# Substitutions in a minibinder against a glutathione S-transferase family protein

An asparagine stood out on one helix of the target, a polar residue flanked by isoleucine and leucine side chains. The target was a glutathione S-transferase family protein from a Deltaproteobacteria bacterium, and the binder was a helical minibinder of 80 residues. Every structure and binding effect described here was computed, not measured.

Target sequence: MDGDGVIYESAIINEYLEEKYPTTPLMPNDQLQRAKVRIWIDFFNSRIHPAAHDITHDKEPEKAKERMQNHLCTLDVAIAEKEYIAGPYSLADVTFVPFYVRRDRYGVVIDNSLPNLKRWGDELVARPAVASTL

Starting binder: MDEEEARRILRALAEFLSEVGDTDEDLLEALRSGNIDSPEVLLRIMILVQQFFYRVEELDEPLPPDLVEFIEEARRARRS

Modelled complex:
């Protein structure tokens, strides 16, 4: 908690819920595939979120925006020919949703210069179970 | 004992979500009753947990003590 940021706490809570209530299909049973999902969740929590935090707290915001742009480019490439970031629909995609809908808070524009991110985000938020929560 | 702990955590989440935002009342009631073991309900809760923590970070608000205790215990257990 000291210096780790509260976003890592949400991952702990959601991992507990997934383990306790195993009816959700958001984590695969295969160990390698589970690791892929966790790698992408960690990317959000260790790369994207800290950049967003620094932007909103005015901590070297121009450098933070540069880091954010690089991370968004990484995601755009990673999702380019995939429907979901880790393969099957998973908690890694769910993790992206709140960032996508809140992107204006961080001065982030996801448009045709990041076309795969735009497609991915728009499709995720249009899913009925996601849309009903937003 | 584990069921009682789970119910306390779910109630703490419900209280937390109701204080911060526009969480649907049916979802809060599901959390309070522990009736959340369905794919759609769990998905909605996980999205809200994530959204809420972005808001907590932005508003610099403290987490409820029961959630803090759970998170610390879970972190220790994962490092065993």
């Amino acid at each position: 908690m000291d210096g780790d940021g509260v976003i890592y706490e949400s991952a702990i809570i959601n991992e507990y819920l997934e383990e306790k209530y195993p009816t959700t299909p958001l984590m695969p049973n295969d160990q390698l595939q589970r690791a892929k999902v966790r790698i992408w969740i960690d990317f959000f929590n260790s790369r994207i979120h800290p950049a967003a935090h620094d932007i909103t707290h005015d901590k070297e915001p121009e450098k933070a925006k540069e880091r954010m742009q690089n991370h968004l480019c990484t995601l755009d490439v990673a999702i380019a020919e995939k429907e979901y970031i880790a393969g099957p629909y998973s908690l890694a995609d769910v993790t992206f949703v709140p960032f996508y809908v809140r992107r204006d808070r961080y001065g982030v524009v996801i448009d045709n210069s990041l076309p795969n991110l735009k497609r991915w985000g728009d499709e995720l938020v249009a899913r009925p179970a996601v849309a009903s929560t937003l | 004992m584990d069921e009682e702990e789970a119910r306390r955590i779910l109630r703490a989440l419900a209280e937390f979500l109701s204080e911060v935002g526009d969480t649907d009342e049916d979802l809060l009631e599901a959390l309070r009753s522990g009736n959340i073991d369905s794919p759609e309900v769990l998905l909605r809760i996980m999205i809200l947990v994530q959204q809420f923590f972005y808001r907590v970070e932005e508003l610099d608000e403290p987490l409820p003590p029961d959630l803090v205790e759970f998170i610390e215990e879970a972190r220790r257990a994962r490092r065993s």

In the starting model, binder helix 3 made most of the interface, with the backbone of its M46 hydrogen-bonded to that asparagine, target N14. The preceding binder loop met target Y21 and T23, while helix 4 lay along target E9 to Y16.

## 1. E5F, E57D, R75K

As a result of E5F, E57D and R75K, predicted affinity was gained. On binder helix 1, E5 had lacked a steady partner, whereas F5 rested against target Y16. On helix 3, the shorter D57 stayed against target H53 and added a hydrogen bond to it. On helix 4, R75 had touched target I12 and paired with D4; K75 formed a salt bridge with target E9 instead. Any of these could have helped, and all were carried forward.

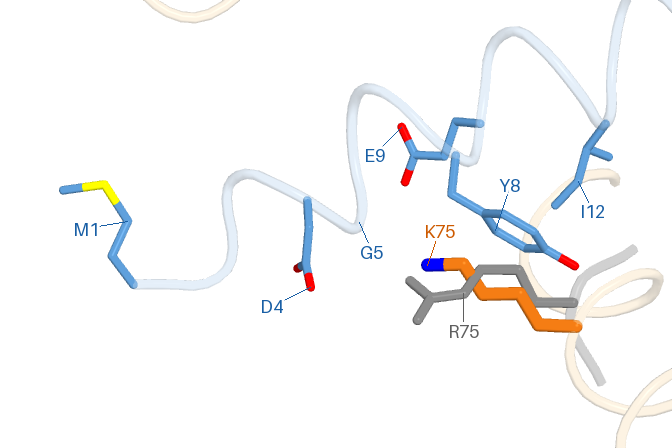
R75K, with the old side chain in gray, the new in orange, and target residues including D4, E9 and I12 in blue. The close-ups each come from a single predicted structure, whose polar contacts are dashed; the text follows the consensus of the predictions, so the two can differ.

## 2. L13D

Carrying L13D, the binder was predicted to bind less readily. The helix 1 leucine had nestled against target I13 and L17, and aspartate held neither. A charge was probably ill suited to this nonpolar patch, and the leucine stayed.

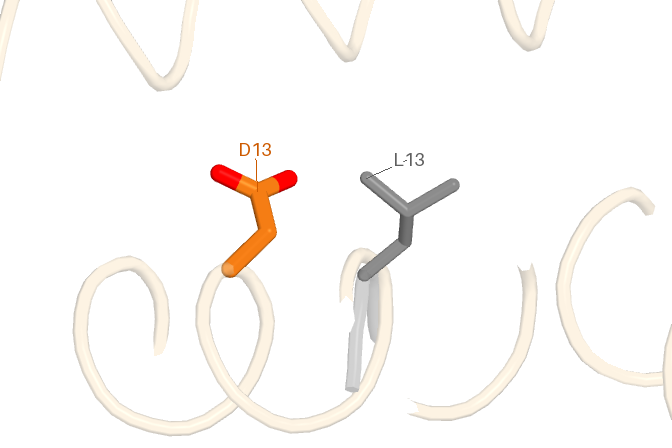
L13D, with the old binder laid onto the new pose and no target residue near enough to draw.

## 3. R78A

R78A against the best design so far: predicted about equivalent. The helix 4 arginine had leaned on target Y8 and hydrogen-bonded to it, while alanine had no steady partner. That interaction seemed dispensable, or was offset by new hydrogen bonds from binder D57 and D60 to target H57. The substitution was not kept.

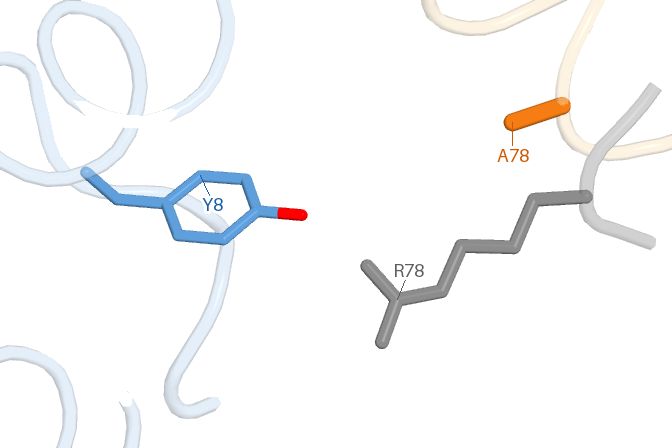
R78A beside target Y8.

## 4. I9L

The computed binding call for I9L was a gain. Isoleucine on helix 1 had touched target Y16; leucine reached L17 as well. Moving the branch farther from the backbone apparently improved the fit to this hydrophobic surface. The mutant became the best design so far.

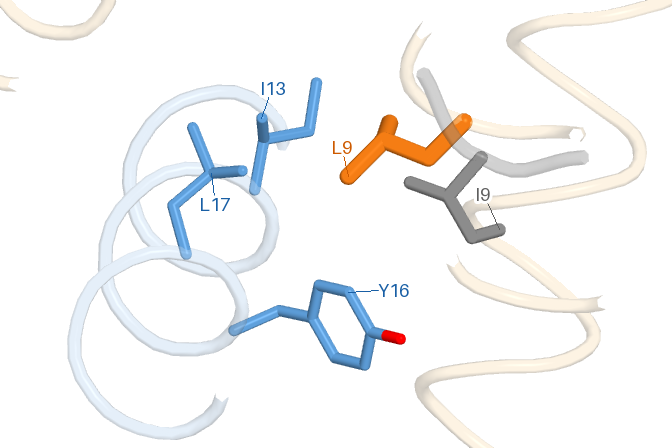
I9L with target I13, Y16 and L17.

## 5. P39K, R44W

Once P39K and R44W were made, predicted recognition of the target deteriorated. Both lay on helix 3, where K39 met target T24 in place of proline's contact with P25, and W44 touched target T133 just as arginine had. Nearby, binder D37 lost its hold on target Y21 and T23. Removing proline may have unsettled the adjoining loop, although the substitutions were not separated. Both were dropped.

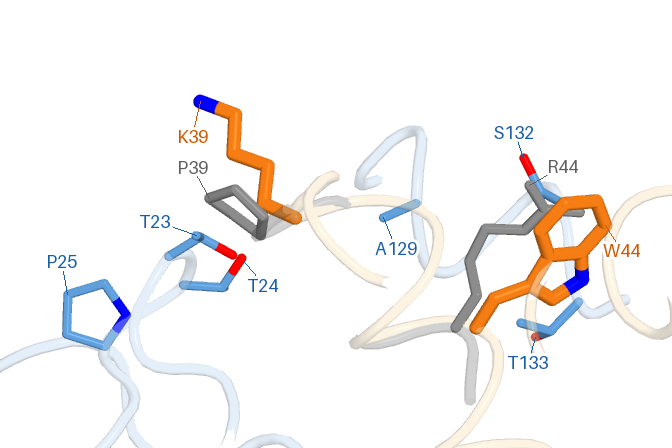
P39K and R44W with target residues including T24, P25 and T133.

## 6. D37E, E40P, R78E

With D37E, E40P and R78E, modelled affinity stayed about where it was. In the binder loop, E37 still met target Y21 and bonded to T23, now through its own backbone. P40 on helix 3 gave up only a glancing contact with target A129. Reversing the charge at binder position 78 removed a salt bridge to target E15, again suggesting that the arginine mattered little. None was retained.

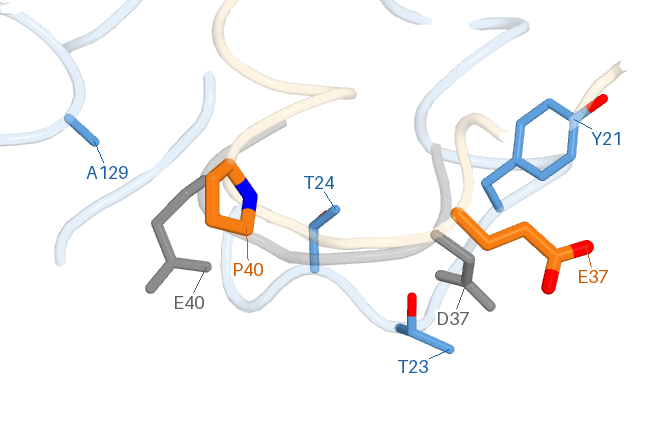
D37E and E40P with target Y21, T23, T24 and A129.

## 7. A74L

A74L resulted in a gain in predicted affinity. The helix 4 alanine had scarcely reached target I12, whereas leucine settled against both I12 and Y16. Covering this patch seemed to outweigh the contacts lost between binder L67 and target I13, and between binder F70 and target Y16. L74 was carried forward.

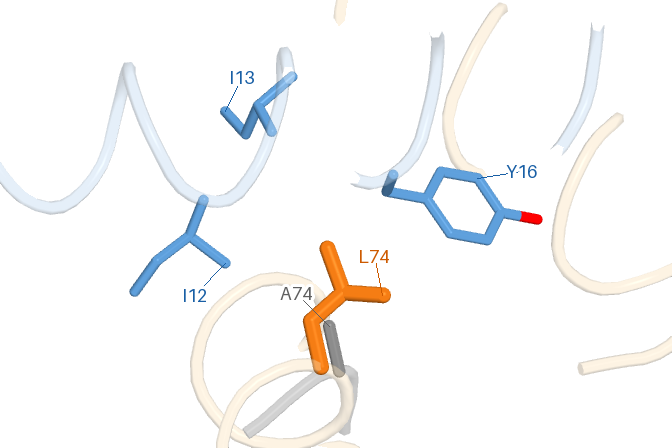
A74L with target I12, I13 and Y16.

## 8. M46F, L67A

Bearing M46F and L67A, the binder was expected to bind less readily. Binder M46 had sat among target N14, L17, E18, L26 and L91. Phenylalanine preserved the backbone hydrogen bond but lost L17, perhaps because a rigid ring followed the pocket less well. On helix 4, A67 gave up a faint contact with target I13 and might also have loosened the binder's fold. Neither was kept.

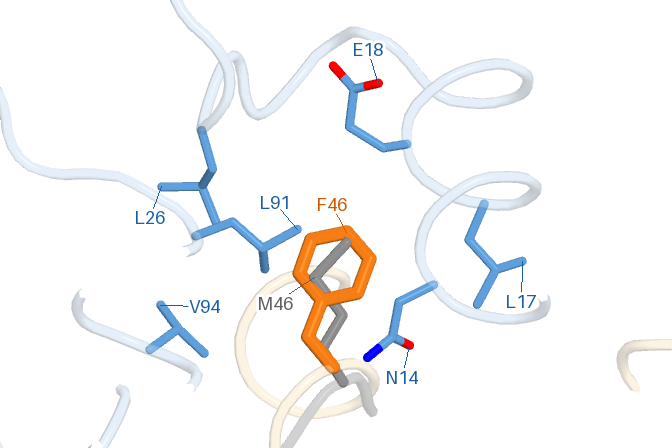
M46F among target N14, L17, E18, L26, L91 and V94.

## 9. Q50S, K75F, R78A

Q50S, K75F and R78A against the best design so far: predicted worse. On helix 3, S50 kept glutamine's contact with target P98, lost T95 and hydrogen-bonded to N14. F75 lay against target M1 and I12 but could not replace lysine's salt bridge to E9, and A78 let go of target I12 and E15. Since R78A alone had been tolerated earlier, the other substitutions were likelier causes. The mutant was set aside.

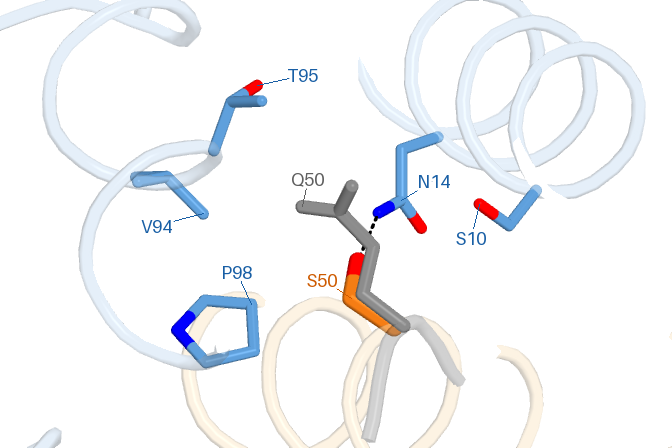
Q50S with target residues including N14, T95 and P98.

## 10. D2Y, M46N

The predicted binding call for D2Y with M46N was a loss. Near the binder's N terminus, D2 had grazed target Y16 and K20, and tyrosine found no lasting partner. N46 retained the backbone bond to target N14 but no longer reached L17, E18 or L26. A short polar side chain plausibly left the pocket underfilled, though D2Y could have contributed. Both were discarded.

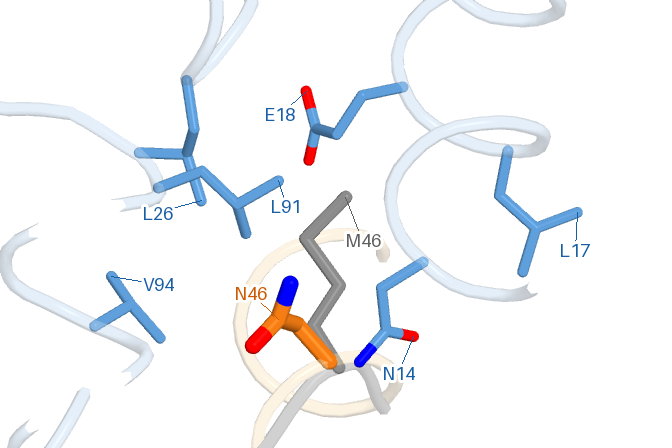
M46N with target residues including N14, L17, E18 and L26.

## 11. L13D, R55I

When L13D and R55I were made, modelled recognition deteriorated sharply. Binder L13 now only brushed target I13, and aspartate lost even that. On helix 3, arginine and isoleucine alike just skimmed target R102. Elsewhere, binder L9 lost target Y16. The direct contacts did not explain so large a loss; the aspartate may have disturbed the seating of helix 1. Neither substitution was kept.

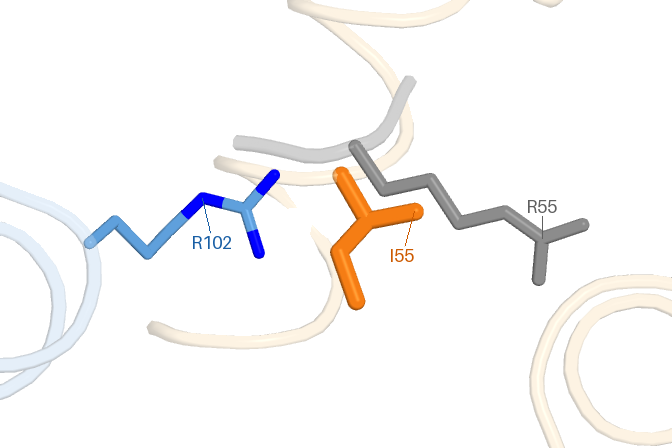
R55I beside target R102.

## 12. Y54S, I71L

With Y54S and I71L, predicted affinity rose. The helix 3 tyrosine had contacted target I7, H49, P98, F99, R102 and Y106, while serine only grazed I7, H49 and R102. On helix 4, L71 added target I12 to isoleucine's partners, E9 and I13. The contacts did not readily explain the gain, though the large ring may have been crowded. Both substitutions were carried forward.

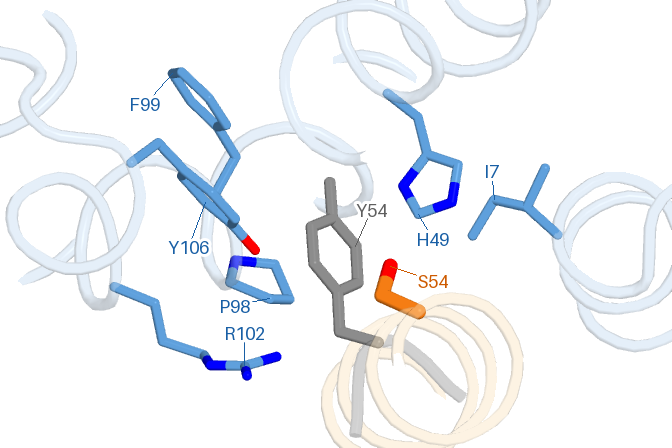
Y54S with target I7, H49, P98, F99, R102 and Y106.

## 13. I47V

As a result of I47V, predicted affinity was lost relative to the best design so far. Both side chains touched target V130 and T133 from helix 3, so their partners offered no explanation. Valine, a carbon smaller, probably filled the space less snugly. Isoleucine stayed.

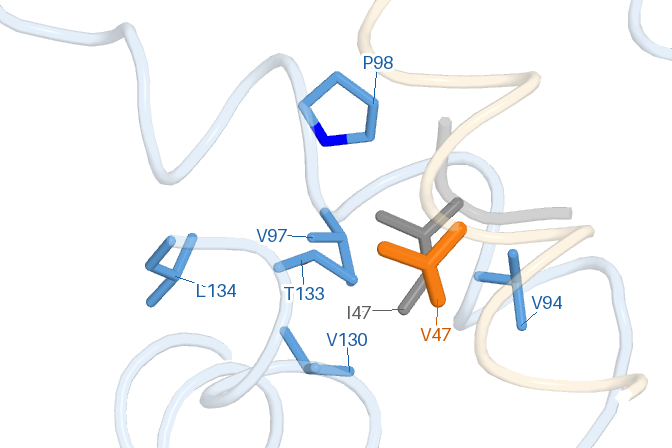
I47V with target residues including V97, V130 and T133.

## 14. L9M

Carrying L9M, the binder bound less readily in the prediction. Leucine had spanned target I13, Y16 and L17; methionine held only Y16, and binder F5 slipped off that same tyrosine. Together with I9L, this suggested that leucine's shape mattered beyond its hydrophobicity. L9 was retained.

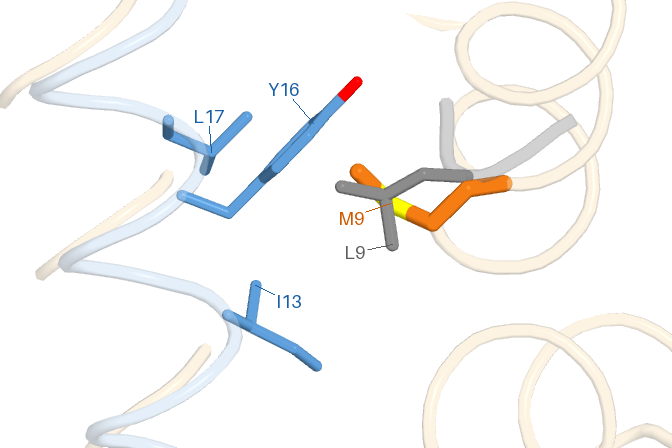
L9M with target I13, Y16 and L17.

## 15. L10E, M46T, L67F

L10E, M46T and L67F against the best design so far: predicted far worse. On helix 1, E10 replaced faint contacts with hydrogen bonds to target Y16 and Y21, and F67 reached target I13 where leucine no longer did. T46, however, kept only target L26 and lost the backbone bond to N14. Emptying that pocket was a plausible cause, consistent with the other mutants at position 46, but it was not isolated. All were dropped.

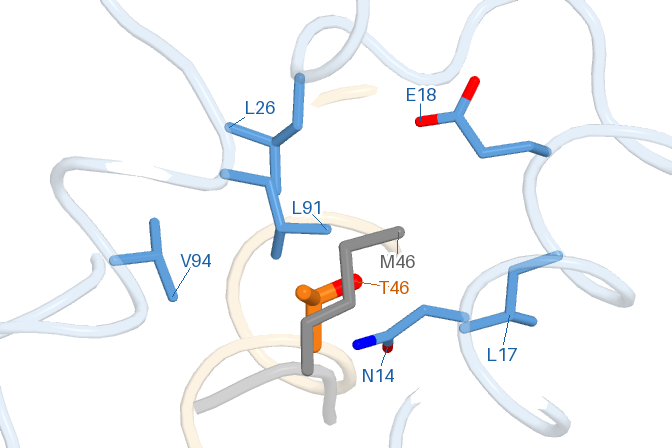
M46T with target residues including N14, L26 and L91.

## 16. L48Y, L71I

The computed binding call for L48Y with L71I was a gain. On helix 3, tyrosine lay against target T133 as leucine had, while restoring binder I71 gave up target I12. Elsewhere, binder S54 gained a hydrogen bond to target H49, and binder R78 reached target I12. The substituted residues' own contacts did not explain the gain, which may have reflected a small shift in pose. Both were kept.

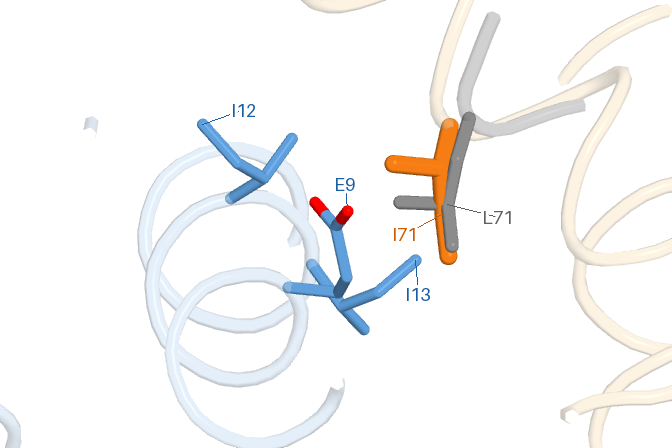
L71I with target E9, I12 and I13.

## The final design

Mutant 16 was the best overall, predicted to bind far better than the start, with a confidently modelled interface. It carried E5F, I9L, L48Y, Y54S, E57D, A74L and R75K.

Final binder: MDEEFARRLLRALAEFLSEVGDTDEDLLEALRSGNIDSPEVLLRIMIYVQQFFSRVDELDEPLPPDLVEFIEELKRARRS

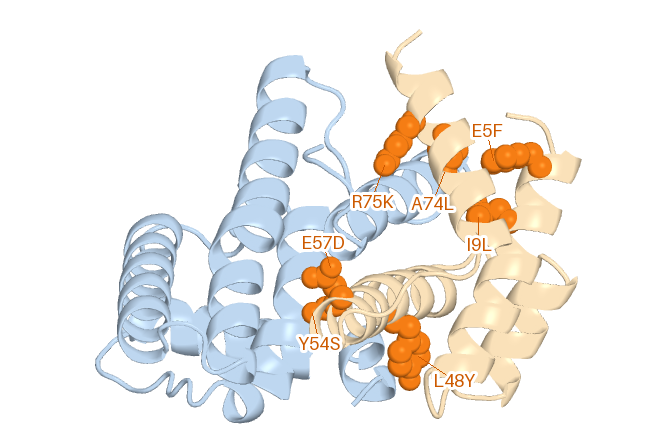
The final complex, with the target in pale blue, the binder in pale orange and side chains that differ from the start as orange spheres.

## What this target wanted from a binder

The predictions favored hydrophobic cover over target I12, I13, Y16 and L17. Single substitutions supported leucine at binder positions 9, 13 and 74. On helix 3, isoleucine was preferred to valine at 47, facing target V130 and T133. Methionine appeared best suited to position 46, beside target N14, although its replacements always came with other substitutions.

Around this core, the favored design was polar. Binder D37 bonded to target T23, Q50 to target S10 and N45, and the small S54 and D57 to target H49, while K75 paired with target E9. Their individual contributions remained unresolved, and binder position 78 tolerated both alanine and glutamate.

The predictions argued against aspartate at binder position 13, methionine at 9 and, less directly, aromatic or short polar side chains at 46. Added contacts alone were a poor guide; side chains shaped to fit the target's nonpolar patches were the better one.